# Fitting an antibody to primosomal replication protein N

A proline sits in a short loop between two strands of primosomal replication protein N from Burkholderiaceae. That turn, the neighbouring strands and an arginine-rich loop form the site for our antibody Fv. Nothing here has been assayed: structures and binding effects are all model predictions.

Target: MDSRAGPVVEPRLAESGFDPVNQVRLTGELVGKETLRYTPAGIPILDARLAHRCEVTQAGHRRQVEFDIALSFSGPLAQRADGLRLGQAIDAIGFLAPRRRQSKSLTLHVTRYAAIDPASHEPNSN

Starting Fv: VH: EVQLVESGGGLVQPGGSLRLSCAASGLLIRDHAFRWVRQAPGKGLEWVSLITEDGNTFYADSVKGRFIISRHNSKNILYLQMNSLRAEDTAVYFCARVDDDSPNDVWGQGTAVTVSA VL: DIQLTQSPSFLSASVGDRVTITCRASQGIRDDLAWYQQKPGRAPKLLIYAADSLQSGVPSRFSGSGSGTVFTLTISSLQPEDFATYYCQQNYPLPVTFGQGTKLEIK

Structure prediction before any mutation:
Amino acid sequence: MDSRAGPVVEPRLAESGFDPVNQVRLTGELVGKETLRYTPAGIPILDARLAHRCEVTQAGHRRQVEFDIALSFSGPLAQRADGLRLGQAIDAIGFLAPRRRQSKSLTLHVTRYAAIDPASHEPNSN
Amino acid sequence: EVQLVESGGGLVQPGGSLRLSCAASGLLIRDHAFRWVRQAPGKGLEWVSLITEDGNTFYADSVKGRFIISRHNSKNILYLQMNSLRAEDTAVYFCARVDDDSPNDVWGQGTAVTVSA
Amino acid sequence: DIQLTQSPSFLSASVGDRVTITCRASQGIRDDLAWYQQKPGRAPKLLIYAADSLQSGVPSRFSGSGSGTVFTLTISSLQPEDFATYYCQQNYPLPVTFGQGTKLEIK
């Protein structure tokens, strides 16, 4: 077997190792929000849902992108986010992970967010 | 070695008060959440109260307004002040560290409370 | 509040038997369920968390399964030291609740 001819894709590595990244930023409209709940250790958790719409350029062509995604807020951020209303536009930053290790769907675990003023920007127009 | 040791149980009349202590060694009380869980004689386990790492408190409905969980960080002791005691509060009381990744991974041996005329 | 009902409440079995204990939740709790073993005069000991994850130091003959509303604890080959009462606990959201217990007696 010729090791130089195969379809093998080696992972990208820095000289000293691999430094993984998992950071996602999405803007969207809050379309679902559950009640604030607490873990056994008393950590507040807020589960919500974000509707995202945007237009991106891929290979020289404009593509419309639209989807809903689950959000999870925890700790003090969850308490602050509990004040958000349905329809609120937000700019959220976090990491993607399943809620449970073997879940097939991903949740955006929010580490920070800001409310978007609709008077200065159309929601989901980016 | 991490240990939790409860004390302060005893016999008390209905309407009386009692303060339980949970002394910790091998860990700092201020760094963790803790709960009290009780077990009436011959019965199952019942969650009673929680104090979070940040000092927020939670209570079972059956004890709200009568029991107060607290801690003294420099003495490394968790407390449960029990007021207006009733016969149904008779139980062995356990303190336990709460860990969201692996719940109740450290427990004390329990202290017995008997509420009887 | 979420209620947990265990079955059976009492079980007698021989060394080497396969034993299954069931816990039913009054509403869906995903995988937020733990199993505890308690011997007389002792504090509970965690066996299984997150429905199916074995706690460190617990023998591999113990296993958990289930999600949503129905959960099981299985002991694949019963040993004499497994005489105990077993409790399920739901651990999200607060308030935390326990099943009524299953007393396992070894013949």
């Amino acid at each position: 077997m010729d090791s130089r001819a195969g379809p093998v894709v080696e992972p990208r590595l820095a000289e000293s190792g691999f430094d993984p990244v998992n950071q996602v930023r999405l803007t969207g409209e809050l379309v679902g929000k559950e009640t604030l709940r607490y873990t056994p250790a008393g950590i507040p958790i807020l589960d919500a849902r974000l509707a995202h719409r945007c237009e991106v350029t891929q290979a020289g062509h404009r593509r419309q992108v639209e989807f809903d995604i689950a959000l999870s807020f925890s700790g003090p951020l969850a308490q602050r986010a509990d004040g958000l209303r349905l329809g609120q536009a937000i700019d959220a930053i976090g990491f993607l992970a399943p809620r449970r290790r073997q879940s097939k769907s991903l949740t955006l675990h929010v580490t920070r967010y800001a409310a978007i003023d609709p008077a200065s920007h159309e929601p989901n127009s980016n | 070695e991490v240990q939790l040791v409860e004390s302060g149980g005893g016999l008390v009349q209905p309407g009386g008060s009692l303060r339980l202590s949970c002394a910790a060694s091998g860990l700092l009380i201020r760094d963790h959440a803790f709960r009290w869980v009780r077990q009436a004689p011959g019965k199952g386990l019942e969650w009673v109260s929680l104090i979070t790492e940040d000092g927020n408190t939670f209570y079972a409905d059956s004890v709200k307004g009568r029991f107060i969980i607290s801690r003294h960080n420099s003495k490394n002791i968790l407390y449960l002040q029990m007021n207006s005691l009733r016969a149904e509060d008779t139980a062995v009381y356990f303190c336990a560290r709460v860990d969201d990744d692996s719940p109740n991974d450290v427990w004390g041996q329990g202290t017995a409370v008997t509420v009887s005329a | 509040d979420i209620q947990l009902t265990q079955s059976p409440s009492f079980l007698s079995a021989s060394v080497g038997d396969r034993v299954t204990i069931t816990c039913r939740a009054s509403q869906g709790i995903r995988d937020d369920l733990a199993w505890y073993q308690q011997k007389p005069g002792r504090a509970p000991k965690l066996l299984i968390y997150a429905a199916d994850s074995l706690q460190s130091g617990v023998p591999s003959r113990f296993s958990g399964s289930g999600s949503g509303t129905v959960f099981t604890l299985t002991i694949s080959s019963l040993q004499p030291e497994d005489f105990a009462t077993y409790y399920c606990q739901q651990n999200y959201p607060l308030p935390v609740t326990f099943g009524q217990g299953t007393k396992l007696e070894i013949k």

HC and LC mark the binder's heavy and light chains, and unprefixed residues belong to the target. Numbering is sequential along each chain. Each candidate is built on the incumbent, the best design so far.

## 1. HC T52S

Does HC T52S gain or lose predicted affinity relative to the starting design? It gains, and becomes the incumbent.

In CDR-H2, serine rests against Gly42 as threonine did, while HC Leu50 picks up contact with Pro40. Dropping a methyl group may let the target's turn settle more snugly.

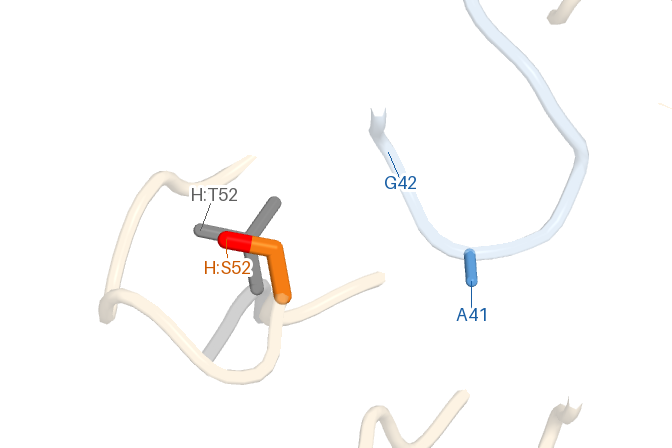
HC T52S beside Ala41 and Gly42, with the old side chain gray, the new one orange and target residues blue. Throughout, dashed lines are the polar contacts of just the one model drawn; a bond that most other predictions lack is treated as absent in the text.

## 2. LC N91D

Say we introduce LC N91D: gain, loss or no real change in modelled binding? A large loss.

LC Asn91 in CDR-L3 lies against Pro40, and with aspartate there the binder cannot be placed reliably. The side chains are similar in size, so the likely cost is burying a charge against a nonpolar ring.

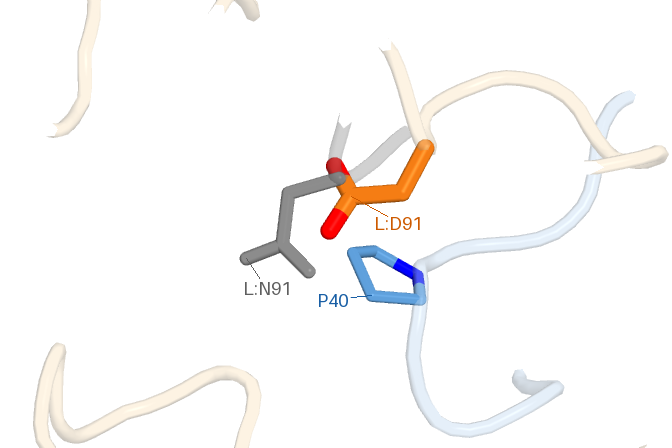
LC N91D next to Pro40.

## 3. HC F58T + HC D100G + LC Y49T + LC V96R

Would these four changes help or hurt the predicted interaction? Hurt, badly.

No dependable complex emerges. In the incumbent, HC Phe58 covers Tyr38 and Gly42, and HC Asp100 in CDR-H3 hydrogen-bonds to Thr39 and the Ala41 backbone. Framework LC Tyr49 grazes Arg101, and LC Val96 grazes Pro40. Lost packing, lost hydrogen bonds or a bulky charge near the proline could each contribute.

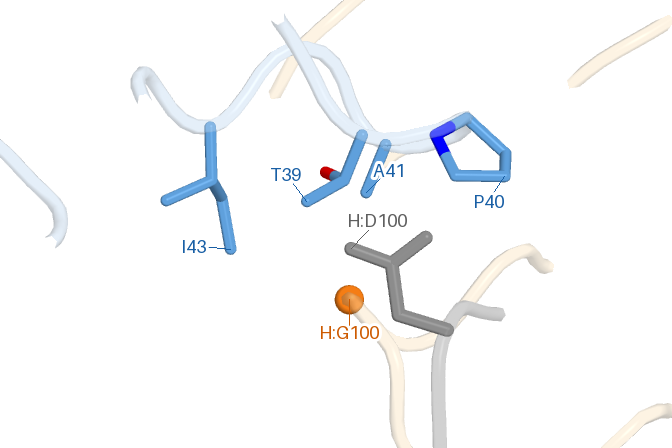
HC D100G with Thr39, Pro40, Ala41 and Ile43.

## 4. HC A33F + LC N91L

Is computed binding preserved, improved or reduced following HC A33F + LC N91L? Sharply reduced.

HC Ala33 in CDR-H1 meets Ala41, and LC Asn91 meets Pro40. Their replacements leave the binding arrangement uncertain. Phenylalanine may crowd the turn, though the leucine could share the blame.

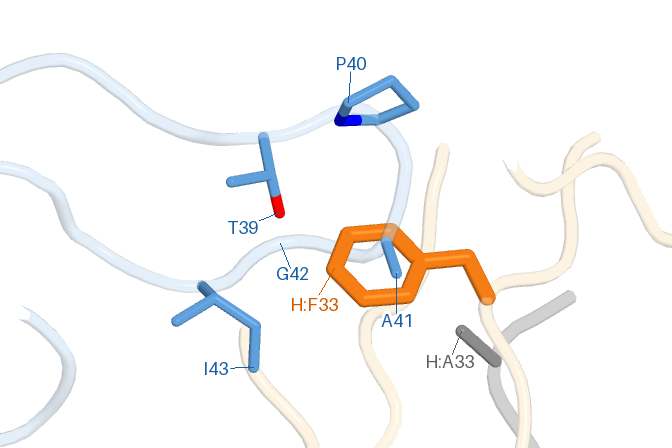
HC A33F, laid onto the earlier design's pose, beside Thr39 through Ile43.

## 5. LC R30Y + LC P93K

What is the predicted consequence of LC R30Y + LC P93K? Improvement, and both changes carry forward.

LC Arg30 in CDR-L1 holds a positive charge near Arg37, Arg99 and Arg100. Tyrosine removes it, still leans on Arg99 and hydrogen-bonds to Glu34. LC Lys93 contacts Arg37, as the proline did. Meanwhile LC Tyr92 trades packing against Tyr38, Thr39 and Ile45 for a hydrogen bond to Glu34 and a backbone hydrogen bond with Arg37. Relief of repulsion is a plausible cause, but neither change is tested alone.

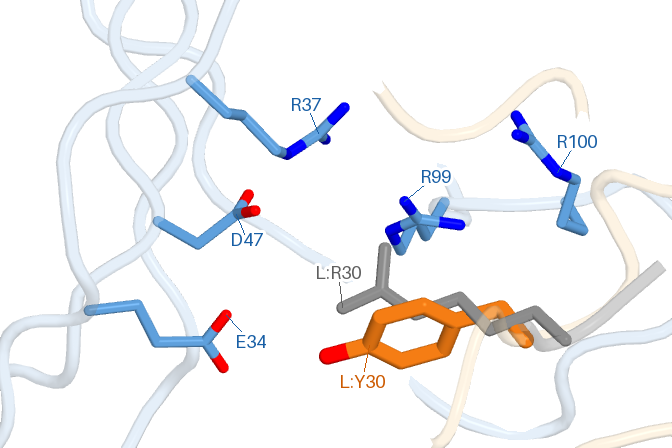
LC R30Y among Glu34, Arg37, Asp47, Arg99 and Arg100.

## 6. LC Y92T + LC K93Y

Were the binder to carry LC Y92T + LC K93Y, how would it fare? It is predicted to do worse than the incumbent.

LC Tyr93 reaches Arg37, Tyr38 and Ile45 and hydrogen-bonds to Asp47 and Arg99. However, LC Thr92 only brushes the target, and salt bridges vanish between LC Asp31 and Arg100 and between LC Asp32 and Arg99. The new contacts apparently fail to repay the lost ones.

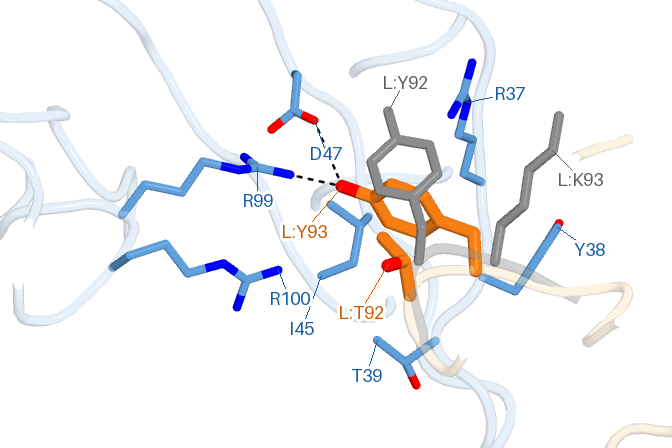
LC Y92T + LC K93Y near Arg37, Tyr38, Ile45, Asp47 and Arg99.

## 7. HC F58D

Does the HC F58D candidate gain or lose expected affinity? It loses.

The CDR-H2 phenylalanine lies against Tyr38 and Gly42, whereas aspartate finds no lasting contact. A short, charged side chain probably cannot replace the ring's broad surface.

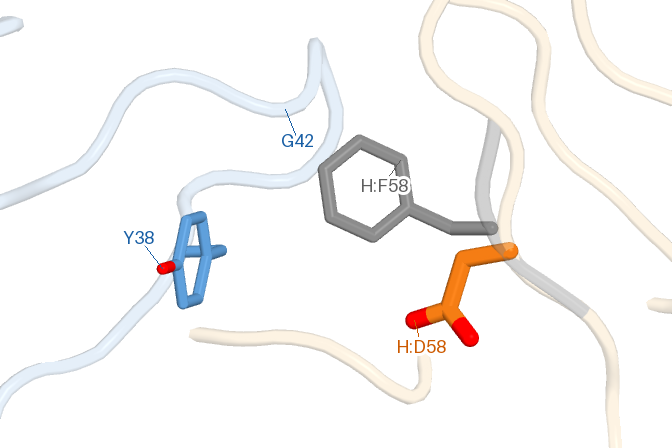
HC F58D beside Tyr38 and Gly42.

## 8. LC V96Y

Say we build in LC V96Y: does predicted binding rise, fall or hold? It falls steeply.

Valine in CDR-L3 touches Pro40. Tyrosine keeps that contact and hydrogen-bonds to the backbone of Tyr38 and Thr39. Yet LC Leu94 loses its backbone pairing with Tyr38 and its contact with Thr39, and LC Lys93 leaves Arg37. The larger ring seems to pry its own loop off the target strand.

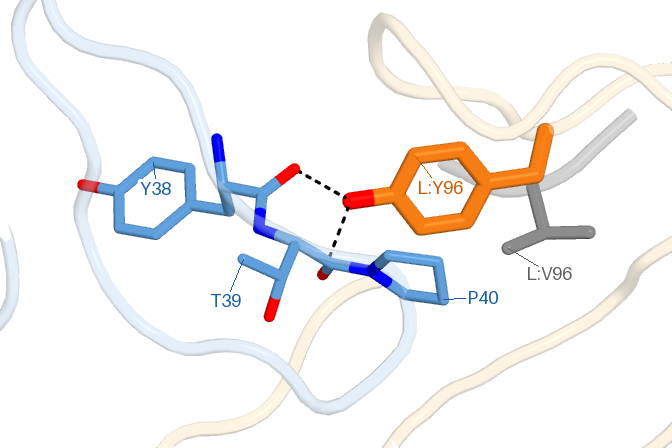
LC V96Y with Tyr38, Thr39 and Pro40.

## 9. LC S53Y + LC Y92E

Would LC S53Y + LC Y92E help or hurt? Hurt, the model predicts.

In CDR-L2, LC Tyr53 lies along Arg101 and Gln102, where serine hardly reached Arg101. LC Glu92 forms salt bridges with Arg37 and Arg99, but gives up the Glu34 hydrogen bond and approaches Asp47. Repulsion there, or loss of the ring, may outweigh the bridges, although the effect of LC Tyr53 is not separated.

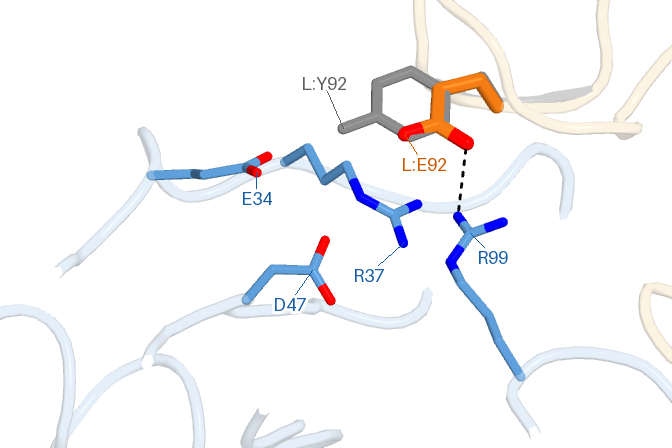
LC Y92E among Glu34, Arg37, Asp47 and Arg99.

## 10. LC D32Y + LC D52N

Is modelled binding preserved, improved or reduced after LC D32Y + LC D52N? Roughly preserved, so the incumbent stays.

LC Tyr32 replaces salt bridges to Arg99 and Arg100 with packing against the same residues. LC Asn52 turns a faint contact with Gln102 into a hydrogen bond. The exchanges may simply balance.

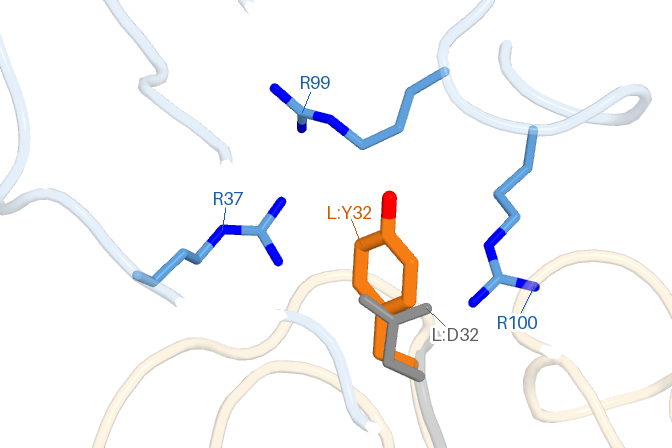
LC D32Y near Arg37, Arg99 and Arg100.

## 11. HC A33L + HC L50N + LC S53T + LC L94R

What word sums up this candidate's predicted binding? Decline, and a large one.

The model finds no trustworthy placement. In the incumbent, HC Ala33, HC Leu50 and LC Leu94 together cradle Pro40 and Ala41, while LC Ser53 is peripheral. Added bulk, polarity and charge plausibly spoil that nonpolar cradle, but no single change can be blamed.

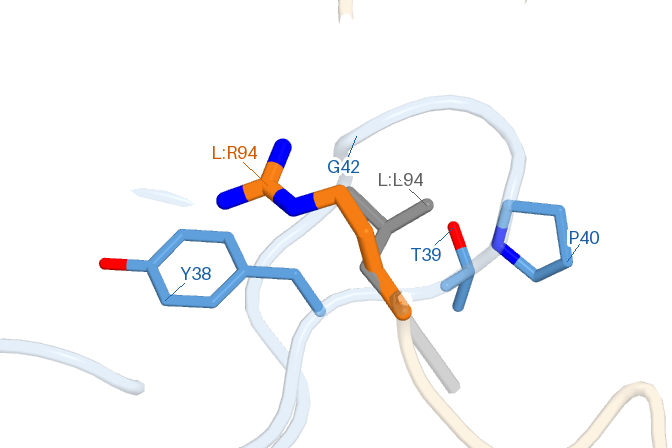
LC L94R with Tyr38, Thr39, Pro40 and Gly42.

## 12. HC S52D + HC V98E + LC Y30F + LC D52P

How would a binder carrying these changes fare against the incumbent? Far worse, by prediction.

Its position on the target is unresolved. HC Val98 in CDR-H3 normally contacts Pro40 and Ala41, with HC Ser52 skimming Ala41 and Gly42, so both new acids would face an uncharged turn. That may be costly. LC Phe30 also lacks the hydroxyl for bonding to Glu34, and LC Pro52 could distort CDR-L2 near Gln102.

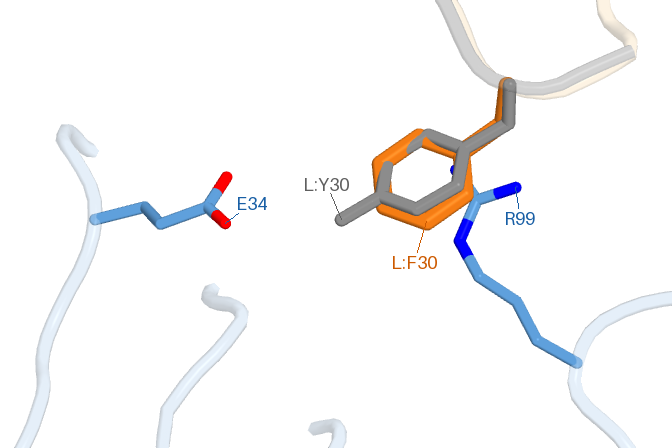
LC Y30F, laid onto the earlier design's pose, near Glu34 and Arg99.

## 13. LC Y30T + LC Y92N

Does LC Y30T + LC Y92N gain or lose computed affinity? It loses heavily.

Neither replacement keeps its tyrosine's hydrogen bond to Glu34. LC Thr30 still touches Arg99, while LC Asn92 retains the backbone bond with Arg37 but no longer packs against it. Small side chains may offer these long arginines too little surface.

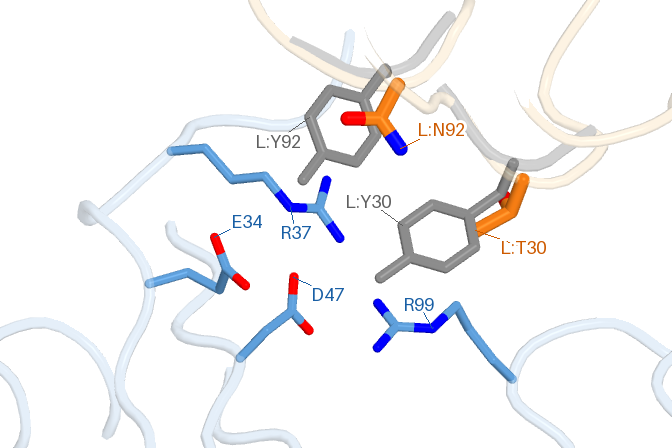
LC Y30T + LC Y92N with Glu34, Arg37, Asp47 and Arg99.

## 14. HC E53I + LC D31T + LC N91T + LC Y92F

Say we make these four changes: gain, loss or no real change? A predicted gain, giving a new incumbent.

LC Phe92 gives up Glu34 but keeps its packing and backbone bond with Arg37, suggesting that the ring matters more than the hydroxyl. LC Thr31 swaps the Arg100 salt bridge for a hydrogen bond and packing with Gln102. LC Thr91, small and neutral, stays against Pro40. Nearby, LC Tyr30 gains contact with Arg100 and LC Asp32 loses its bridge to Arg99.

HC position 53 makes no consistent contact before or after, so contacts cannot explain any part it plays. Credit belongs to the set.

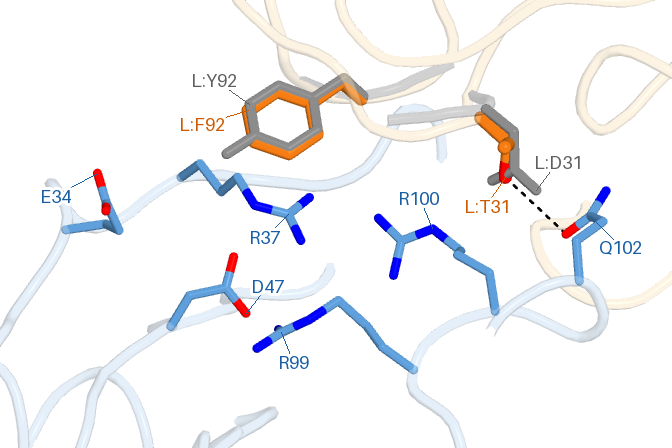
LC D31T + LC Y92F near Glu34, Arg37, Arg99, Arg100 and Gln102.

## 15. LC Y30M + LC F92E

Would LC Y30M + LC F92E help or hurt predicted binding? Hurt, severely.

LC Met30 keeps contact with Arg100 but not Arg99. LC Glu92 lets go of Arg37 and merely skims Pro40 and Arg100. HC Leu50 also leaves Pro40, and LC Asp52 loses a salt bridge to Arg101. Removing both rings appears to unsettle the wider interface.

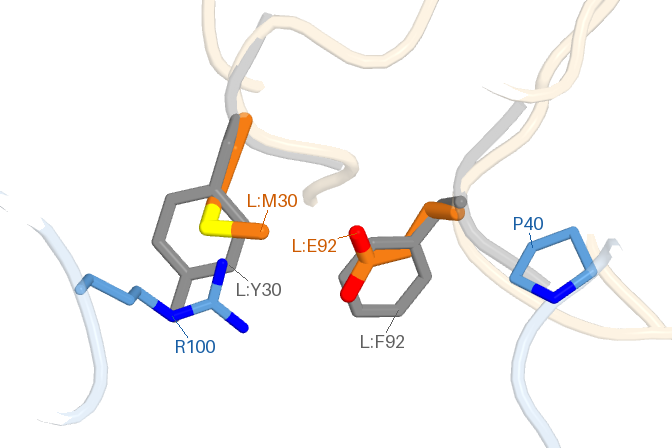
LC Y30M + LC F92E near Pro40 and Arg100, with the old binder laid onto the new pose.

## What this target wants

Candidate 14 is the best overall, predicted to bind far better than the start. It carries HC T52S + HC E53I + LC R30Y + LC D31T + LC N91T + LC Y92F + LC P93K.

Final Fv: VH: EVQLVESGGGLVQPGGSLRLSCAASGLLIRDHAFRWVRQAPGKGLEWVSLISIDGNTFYADSVKGRFIISRHNSKNILYLQMNSLRAEDTAVYFCARVDDDSPNDVWGQGTAVTVSA VL: DIQLTQSPSFLSASVGDRVTITCRASQGIYTDLAWYQQKPGRAPKLLIYAADSLQSGVPSRFSGSGSGTVFTLTISSLQPEDFATYYCQQTFKLPVTFGQGTKLEIK

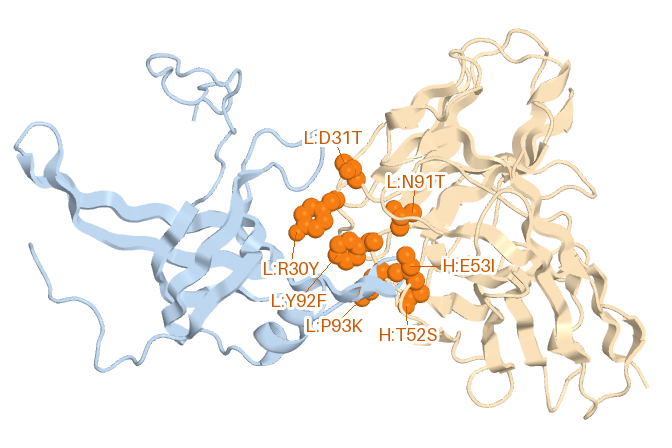
The final complex, with the target pale blue, the binder pale orange and side chains that differ from the start as orange spheres.

The predictions favor a close, largely nonpolar pocket for Pro40 and Ala41: small HC Ala33, aliphatic HC Leu50, HC Val98, LC Leu94 and LC Val96, and neutral LC Thr91, with serine at HC position 52. Around it, they favor keeping HC Phe58 against Tyr38, the LC Leu94 backbone paired with Tyr38, and HC Asp100 hydrogen-bonded to Thr39 and Ala41.

Toward the arginines, they favor aromatic rings at LC positions 30 and 92, with acidic or polar partners for Arg100, Arg101 and Gln102 in CDR-L1 and CDR-L2. Much of this evidence comes from combined changes.

They disfavor new charge or bulk in the pocket, arginine at LC position 30, and small or acidic replacements at LC position 92. Extra hydrogen bonds or salt bridges are a poor bargain when they cost the backbone bonds or aromatic packing along Arg37 and Tyr38.